Side-chain substitutions in a minibinder against a GAF domain-containing protein

The surface this binder covers, on a GAF domain-containing protein from Actinomycetota, is made of a few strands, a short helix rich in leucine and valine, and the loops near both ends of the chain. It mixes hydrophobic side chains, including tryptophans, with many acidic ones. The binder is a helical miniprotein of 87 residues.

Target sequence: MSTPDADELLRQAVATLAVREDCAWAGIFFVEEDRLVLGPEAGTPDPGRRTTVPVVWRDTRVAELAADGAVDPADLETVAAEIADLCLVGWDTGGESWES

Starting binder sequence: SAIRRSMIQRLRKMNKKYKKLFLALIAEAAANPKLKKELRESGSKKAYEMVKDLMPEENAKKFAELFDEVIQSDDFVEALARRYRRQ

Co-folded model of the target and the binder:
């Protein structure tokens, strides 16, 4: 028996948002050294209608959750709270070694 | 905090193979208070000994140092272990 890894759970979260009638697109941007790097996404982007909420673990912003359409920011905040710990492991780069 | 941000960035950039091992070891420690205490009290030594034969020396040292930093935080341990707990 296996549990989905963090990447799969994050993909499911954005996919679930993107199936909403009021959501054309959803994505998670990871905070990487003061930059935002798009990770999982679902749907068809419509950046002019984008709402973004911070994903905060404890007191640290680890990502931003975005949705395009008319999604209530409070609904996004609920999802952001549920996924915050998944964003600690983030998007995998796949290397054999890494820089510190 | 800068220290917490640094740990998160290092964890995110970890090679996927080592990340899976790291999270599995965190989950074992969360489920086994005696092991968690040993890991916390050893600095990086116990974690290093557990992984030194599984990866290059430089990576084993980086792995063990990050592990020692993370294992000291109950909030980190609980957050990371949640994903590997068996139902």
């Amino acid at each position: 028996m296996s549990t989905p890894d963090a990447d799969e759970l994050l993909r499911q979260a954005v996919a679930t948002l993107a199936v909403r009638e009021d959501c054309a697109w959803a994505g998670i941007f990871f905070v990487e050294e003061d930059r935002l790097v798009l990770g999982p996404e679902a749907g068809t982007p419509d950046p002019g209608r984008r709402t973004t909420v911070p994903v905060v673990w404890r007191d640290t912003r680890v990502a931003e959750l975005a949705a395009d359409g008319a999604v209530d920011p409070a609904d996004l905040e609920t999802v952001a709270a549920e996924i915050a710990d998944l964003c600690l492991v983030g998007w995998d780069t796949g290397g054999e070694s890494w820089e510190s | 905090s800068a220290i917490r941000r640094s740990m998160i960035q290092r964890l995110r950039k970890m090679n996927k193979k080592y990340k899976k091992l790291f999270l599995a070891l965190i989950a074992e420690a969360a489920a086994n208070p005696k092991l968690k205490k040993e890991l916390r009290e050893s600095g990086s030594k116990k974690a290093y000994e557990m992984v030194k034969d599984l990866m290059p020396e430089e990576n084993a040292k980086k792995f063990a140092e990050l592990f020692d930093e993370v294992i000291q935080s109950d909030d980190f341990v609980e957050a990371l272990a949640r994903r590997y707990r068996r139902q």

Every structure and binding outcome described here comes from computational prediction, and none has been measured.

At the start, binder helix 1 lies across the target's strands and helix 6 sits against target Trp57, Arg58, Leu86 and Leu88. Residues from helices 2 and 5 gather around target Trp98. Each candidate makes one substitution in the working design, the best design up to that point, and is compared with it.

The first candidate, p.Lys19Val in binder helix 2, is predicted to be neutral. The lysine rests against target Val89 and hydrogen-bonds to its backbone, whereas valine only grazes it. New contacts elsewhere, including a salt bridge from binder Lys62 to target Glu96, may offset the loss. The working design keeps its lysine.

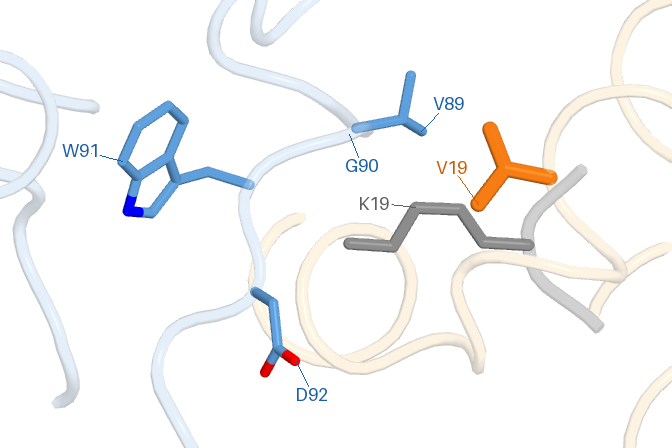
The p.Lys19Val site beside target Val89, Gly90, Trp91 and Asp92, with the old side chain gray, the new one orange and target residues blue. In every panel, a dashed line is a polar contact in that particular model; the text goes by what most predictions agree on, which may be fewer bonds.

In helix 1, p.Arg4Tyr also leaves the prediction about level and is set aside. Both side chains lie against target Trp57 and Arg58. Tyrosine gives up a salt bridge to target Asp59 but also removes a positive charge from beside Arg58, so the two effects plausibly cancel.

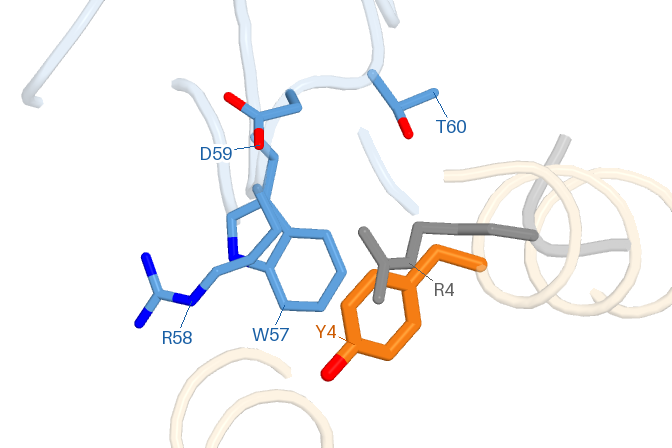
The p.Arg4Tyr site with target Trp57, Arg58, Asp59 and Thr60.

With p.Arg83Leu in helix 6, the candidate outperforms the starting design in silico. The arginine reaches target Ala6, Leu9 and Leu86 without forming a salt bridge, while leucine settles against Asp85, Leu86 and Val89. A compact nonpolar side chain probably suits this largely aliphatic patch better than a long charged one. Contacts shift elsewhere too: binder Glu78 pairs with target Arg58 and binder Arg5 hydrogen-bonds to the backbone of target Arg61, while binder Arg4 loses its salt bridge. This becomes the working design.

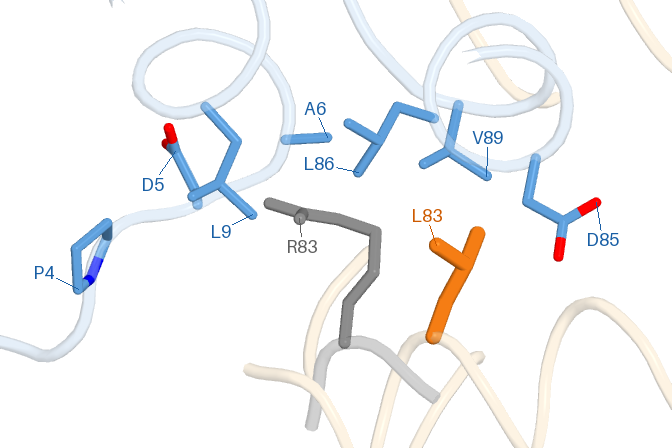
The p.Arg83Leu site with target Ala6, Leu9, Asp85, Leu86 and Val89.

Back in helix 1, p.Arg12Gln comes out behind in the prediction. The arginine lies against target Phe30 and Val89 and hydrogen-bonds to the backbone at Val31, Val62 and Cys87. Glutamine keeps the bonds to Val62 and Cys87 and touches Leu88, but loses Val31, Phe30 and Val89. Arginine's length and its fan of hydrogen-bond donors seem to tie together separate segments of the target in a way the shorter amide cannot, and Arg12 stays.

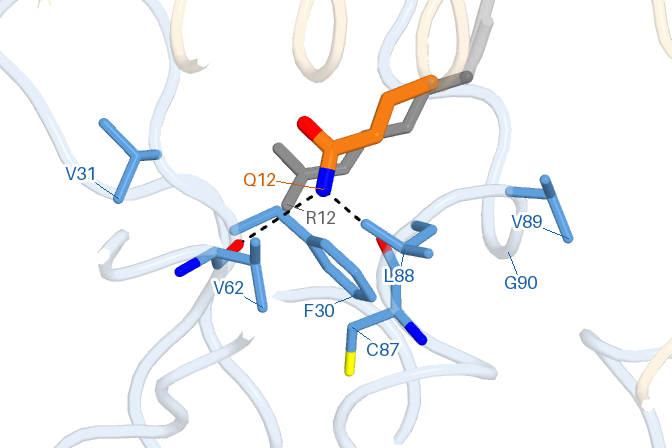
The p.Arg12Gln site among target Phe30, Val31, Val62, Cys87, Leu88 and Val89.

The conservative p.Arg5Lys, also in helix 1, makes no real difference in silico and is not adopted. Lysine still leans on target Thr60 but lacks the arginine's hydrogen bond to the backbone of target Arg61. That bond apparently contributes little.

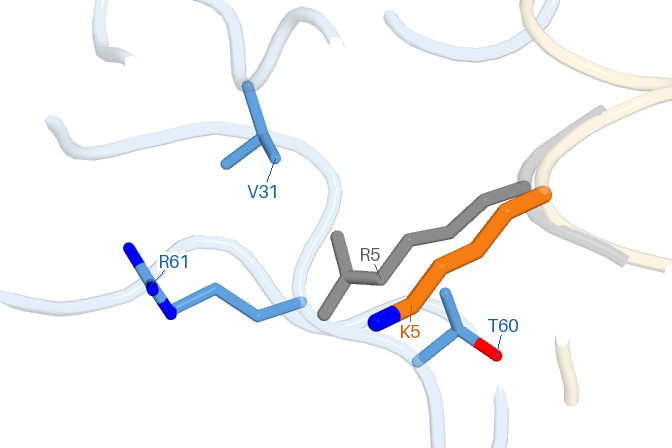
The p.Arg5Lys site with target Val31, Thr60 and Arg61.

For p.Ala47Val in helix 4, the predicted effect is neutral. Neither side chain makes lasting contact with the target, so the extra methyl groups have nothing to add to the interface. Alanine remains.

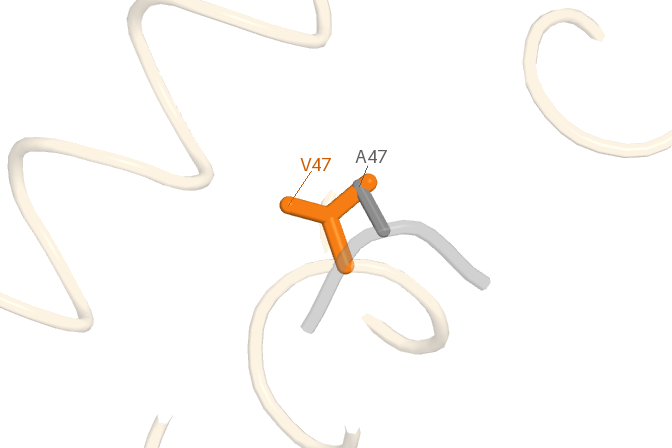
The p.Ala47Val site, with no target residue near enough to be drawn.

The next candidate, p.Asn15Trp in the loop after helix 1, draws level with the working design in the prediction. Asparagine only brushes target Trp98 and Glu99, and tryptophan makes fuller contact with Glu99. A large ring against an acidic residue near the chain's end probably buries little useful surface, and the substitution is dropped.

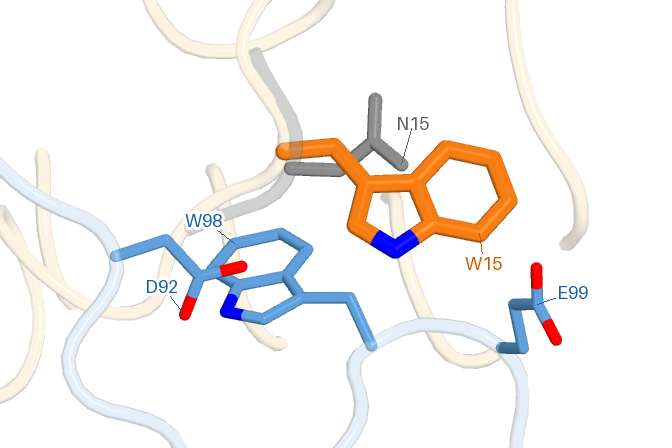
The p.Asn15Trp site with target Asp92, Trp98 and Glu99.

Trimming a helix 2 side chain with p.Tyr18Ala is predicted to be neutral as well. Alanine still touches target Trp98, as the tyrosine does, although a salt bridge from binder Lys16 to target Asp7 disappears. The tyrosine ring seems dispensable, but removing it brings no gain, so it stays.

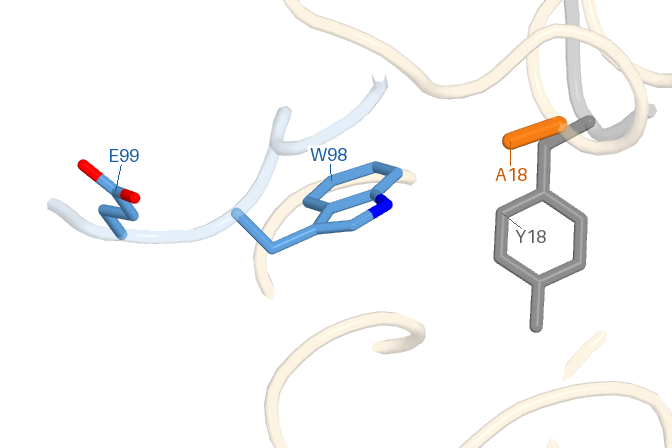
The p.Tyr18Ala site with target Trp98 and Glu99.

In helix 6, p.Glu78Asp neither helps nor hurts in silico. Glutamate forms a salt bridge with target Arg58, and aspartate, a methylene shorter, no longer engages the target. This ion pair may matter little because binder Asp75 also pairs with Arg58. Glu78 is retained.

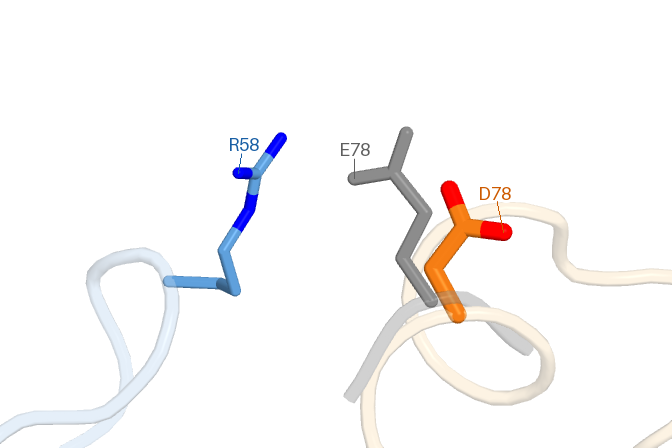
The p.Glu78Asp site with target Arg58.

The substitution p.Pro56Lys, in the loop before helix 5, is predicted to be beneficial. Proline has no persistent contact with the target, whereas lysine reaches target Ser100, resting against it and hydrogen-bonding to its backbone. A flexible, positively charged side chain is a reasonable match for this acidic tail, though freeing the loop from proline could also contribute. Lys56 joins Leu83 in the working design.

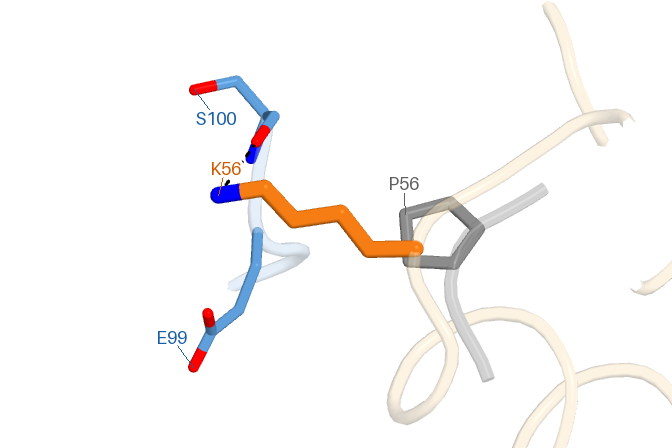
The p.Pro56Lys site with target Glu99 and Ser100.

Adding a hydroxyl to helix 6 with p.Ala79Ser puts the candidate ahead in the prediction. Alanine simply sits against target Trp57; serine keeps that contact and adds a hydrogen bond to the same residue. Binder Ile8 also comes against Trp57, and binder Leu80 against target Leu88, although binder Arg82 now lies near the similarly charged target Arg58. Serine probably works because it supplies a polar partner with very little extra bulk. It is carried forward.

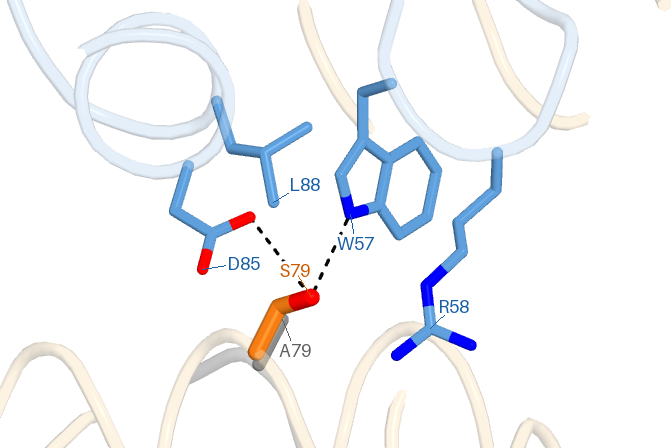
The p.Ala79Ser site with target Trp57, Arg58, Asp85 and Leu88.

One helical turn earlier, p.Asp75Trp underperforms in silico by a wide margin. Both residues contact target Trp57 and Arg58, but only aspartate can form the salt bridge with Arg58. The bridge from binder Glu78 to that arginine goes too, and the contacts of helix 1 rearrange. Lost charge pairing and the bulk of the indole are both plausible causes. The substitution is discarded.

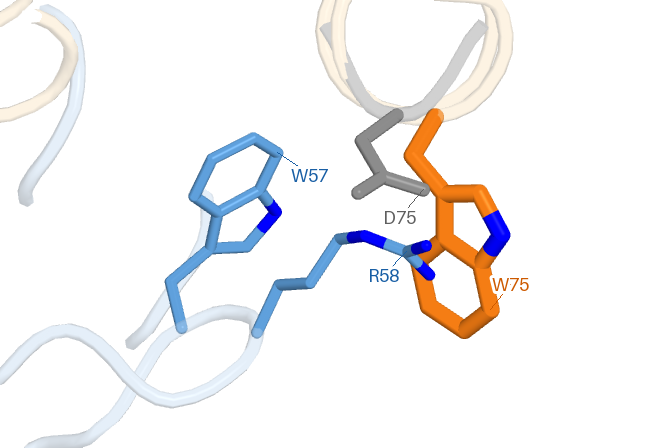
The p.Asp75Trp site with target Trp57 and Arg58.

At the same position, p.Asp75Phe is predicted to be strongly deleterious. Phenylalanine likewise touches target Trp57 and Arg58 without the salt bridge, and binder Arg4 loses contact with Trp57. Together these candidates suggest that aromatic contact cannot replace a small acid here, though they do not separate charge from size. Asp75 stays.

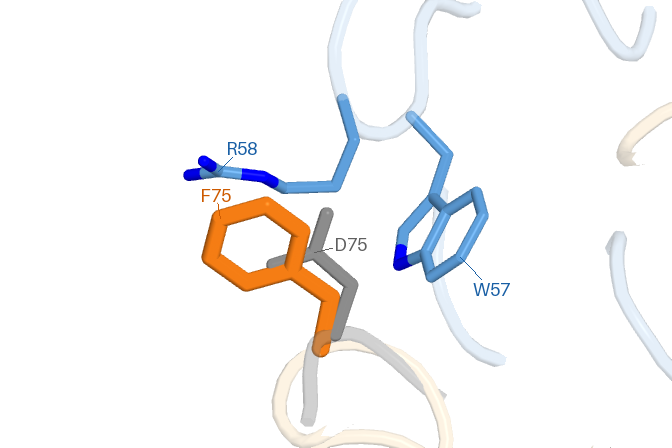
The p.Asp75Phe site with target Trp57 and Arg58.

The helix 1 substitution p.Leu11Thr falls behind the working design in the prediction. Leucine and threonine each make only glancing contact with target Leu88 and Val89, so the direct contacts do not explain the result. The effect may be indirect: a polar, beta-branched residue is less favorable in a helix, and neighboring binder Arg12 loses its hydrogen bond to the backbone of target Val62. Leucine is kept.

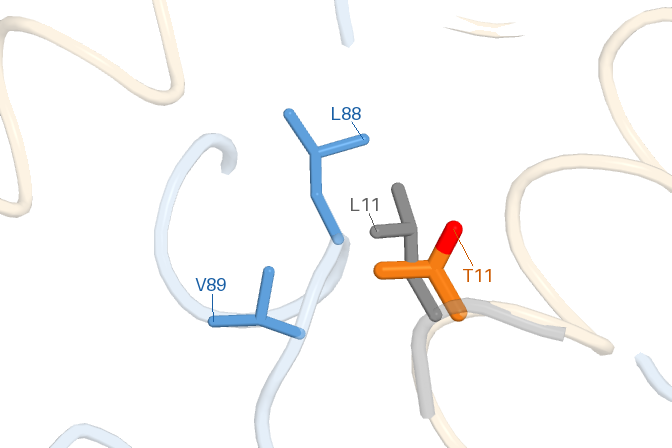
The p.Leu11Thr site with target Leu88 and Val89.

Returning to position 5, p.Arg5Ile outperforms the working design in silico. Arginine touches target Thr60 and bonds to the backbone of Arg61. Isoleucine gives up that bond but fits against Val31, Glu32, Thr60 and Val62, and binder Gln9 gains a hydrogen bond to the backbone of target Glu33. Since lysine also loses the Arg61 bond and changes nothing, the gain likely comes from a branched hydrophobic group covering the valines of the target's strands. Ile5 enters the working design.

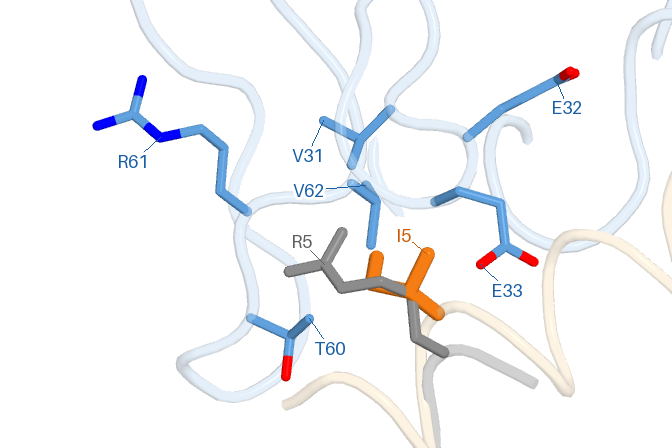
The p.Arg5Ile site with target Val31, Glu32, Glu33, Thr60, Arg61 and Val62.

Enlarging a helix 6 residue with p.Leu80Phe is predicted to be deleterious. Leucine contacts target Leu88, and phenylalanine contacts both Leu88 and Val89, so the contacts alone give no reason for the decline. The rigid ring may simply fit less comfortably than leucine, which remains in place.

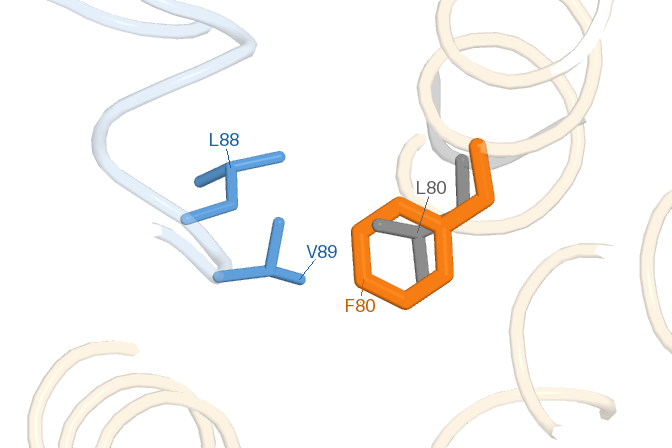
The p.Leu80Phe site with target Leu88 and Val89.

With p.Phe76Tyr, also in helix 6, the candidate comes out far behind in the prediction. Either ring lies against target Trp57, and the visible changes are modest: binder Ile5 loses target Val62, and binder Gln87 meets target Asp5. These hardly account for so large a drop. One possibility is that the added hydroxyl lands in a tight, nonpolar space with no hydrogen-bond partner. Phe76 is retained.

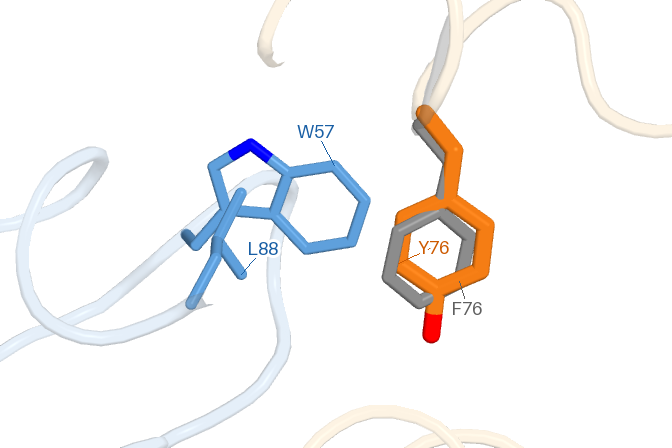
The p.Phe76Tyr site with target Trp57 and Leu88.

At the binder's C-terminus, p.Gln87Asn is neutral in silico and is not taken up. Glutamine makes a backbone hydrogen bond with target Thr3, while asparagine rests against target Pro4 instead. Binder Ile5 again loses target Val62, which suggests that this loss alone does not explain the Tyr76 result. The two chain ends seem able to meet in more than one way.

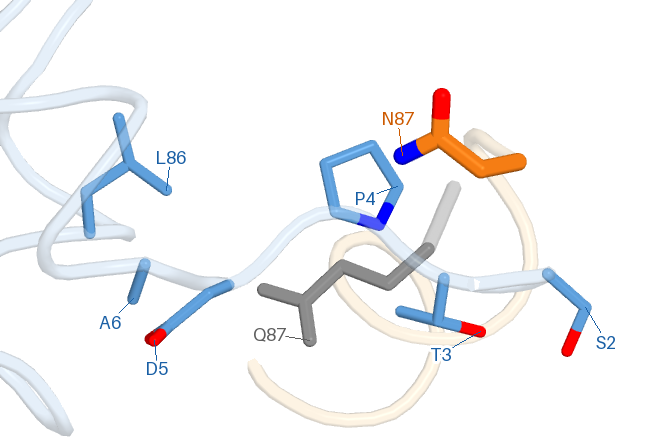
The p.Gln87Asn site with target Ser2, Thr3, Pro4, Asp5 and Ala6.

The helix 2 substitution p.Tyr18Arg leaves the predicted outcome essentially unchanged, and tyrosine stays. Arginine lies against target Trp98 just as tyrosine and alanine do, while binder Lys16 ends up near another positive charge, target Arg11. With aromatic, small and charged side chains all faring alike, this position appears permissive.

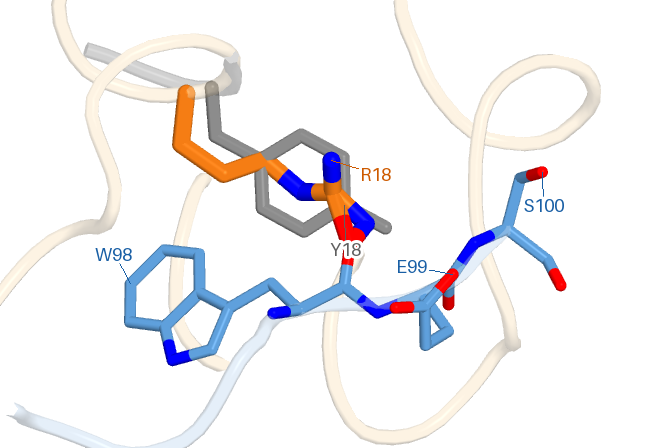
The p.Tyr18Arg site with target Trp98, Glu99 and Ser100.

The best design overall carries p.Arg83Leu, p.Pro56Lys, p.Ala79Ser and p.Arg5Ile. It far outperforms the starting design in silico, and its interface is predicted with confidence.

Final binder sequence: SAIRISMIQRLRKMNKKYKKLFLALIAEAAANPKLKKELRESGSKKAYEMVKDLMKEENAKKFAELFDEVIQSDDFVESLARLYRRQ

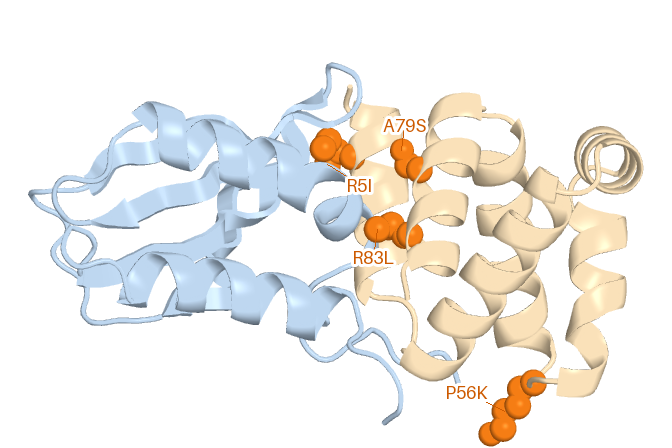
The whole final complex, with the target pale blue, the binder pale orange and the side chains that differ from the start shown as orange spheres.

For this target, the predictions favor an interface carried by helices 1 and 6. On helix 1, they favor a branched hydrophobe at binder position 5 over target Val31 and Val62, leucine at 11, and arginine at 12 to reach the backbone of target Val31, Val62 and Cys87. On helix 6, they favor a close fit around target Trp57 and Arg58: aspartate at 75 for the salt bridge, phenylalanine at 76, and serine at 79 for a hydrogen bond to the tryptophan. Leucines at binder 80 and 83 suit the stretch from target Leu86 to Val89. Lysine at binder 56 is also favored, although its link to target Ser100 is not among the main contacts of the final model.

Binder positions 4, 15, 18, 19, 47, 78 and 87 tolerate the substitutions tried, with no predicted gain. The changes to avoid, according to the predictions, are above all an aromatic ring at 75 and a hydroxyl on the ring at 76, followed by glutamine at 12, threonine at 11 and phenylalanine at 80.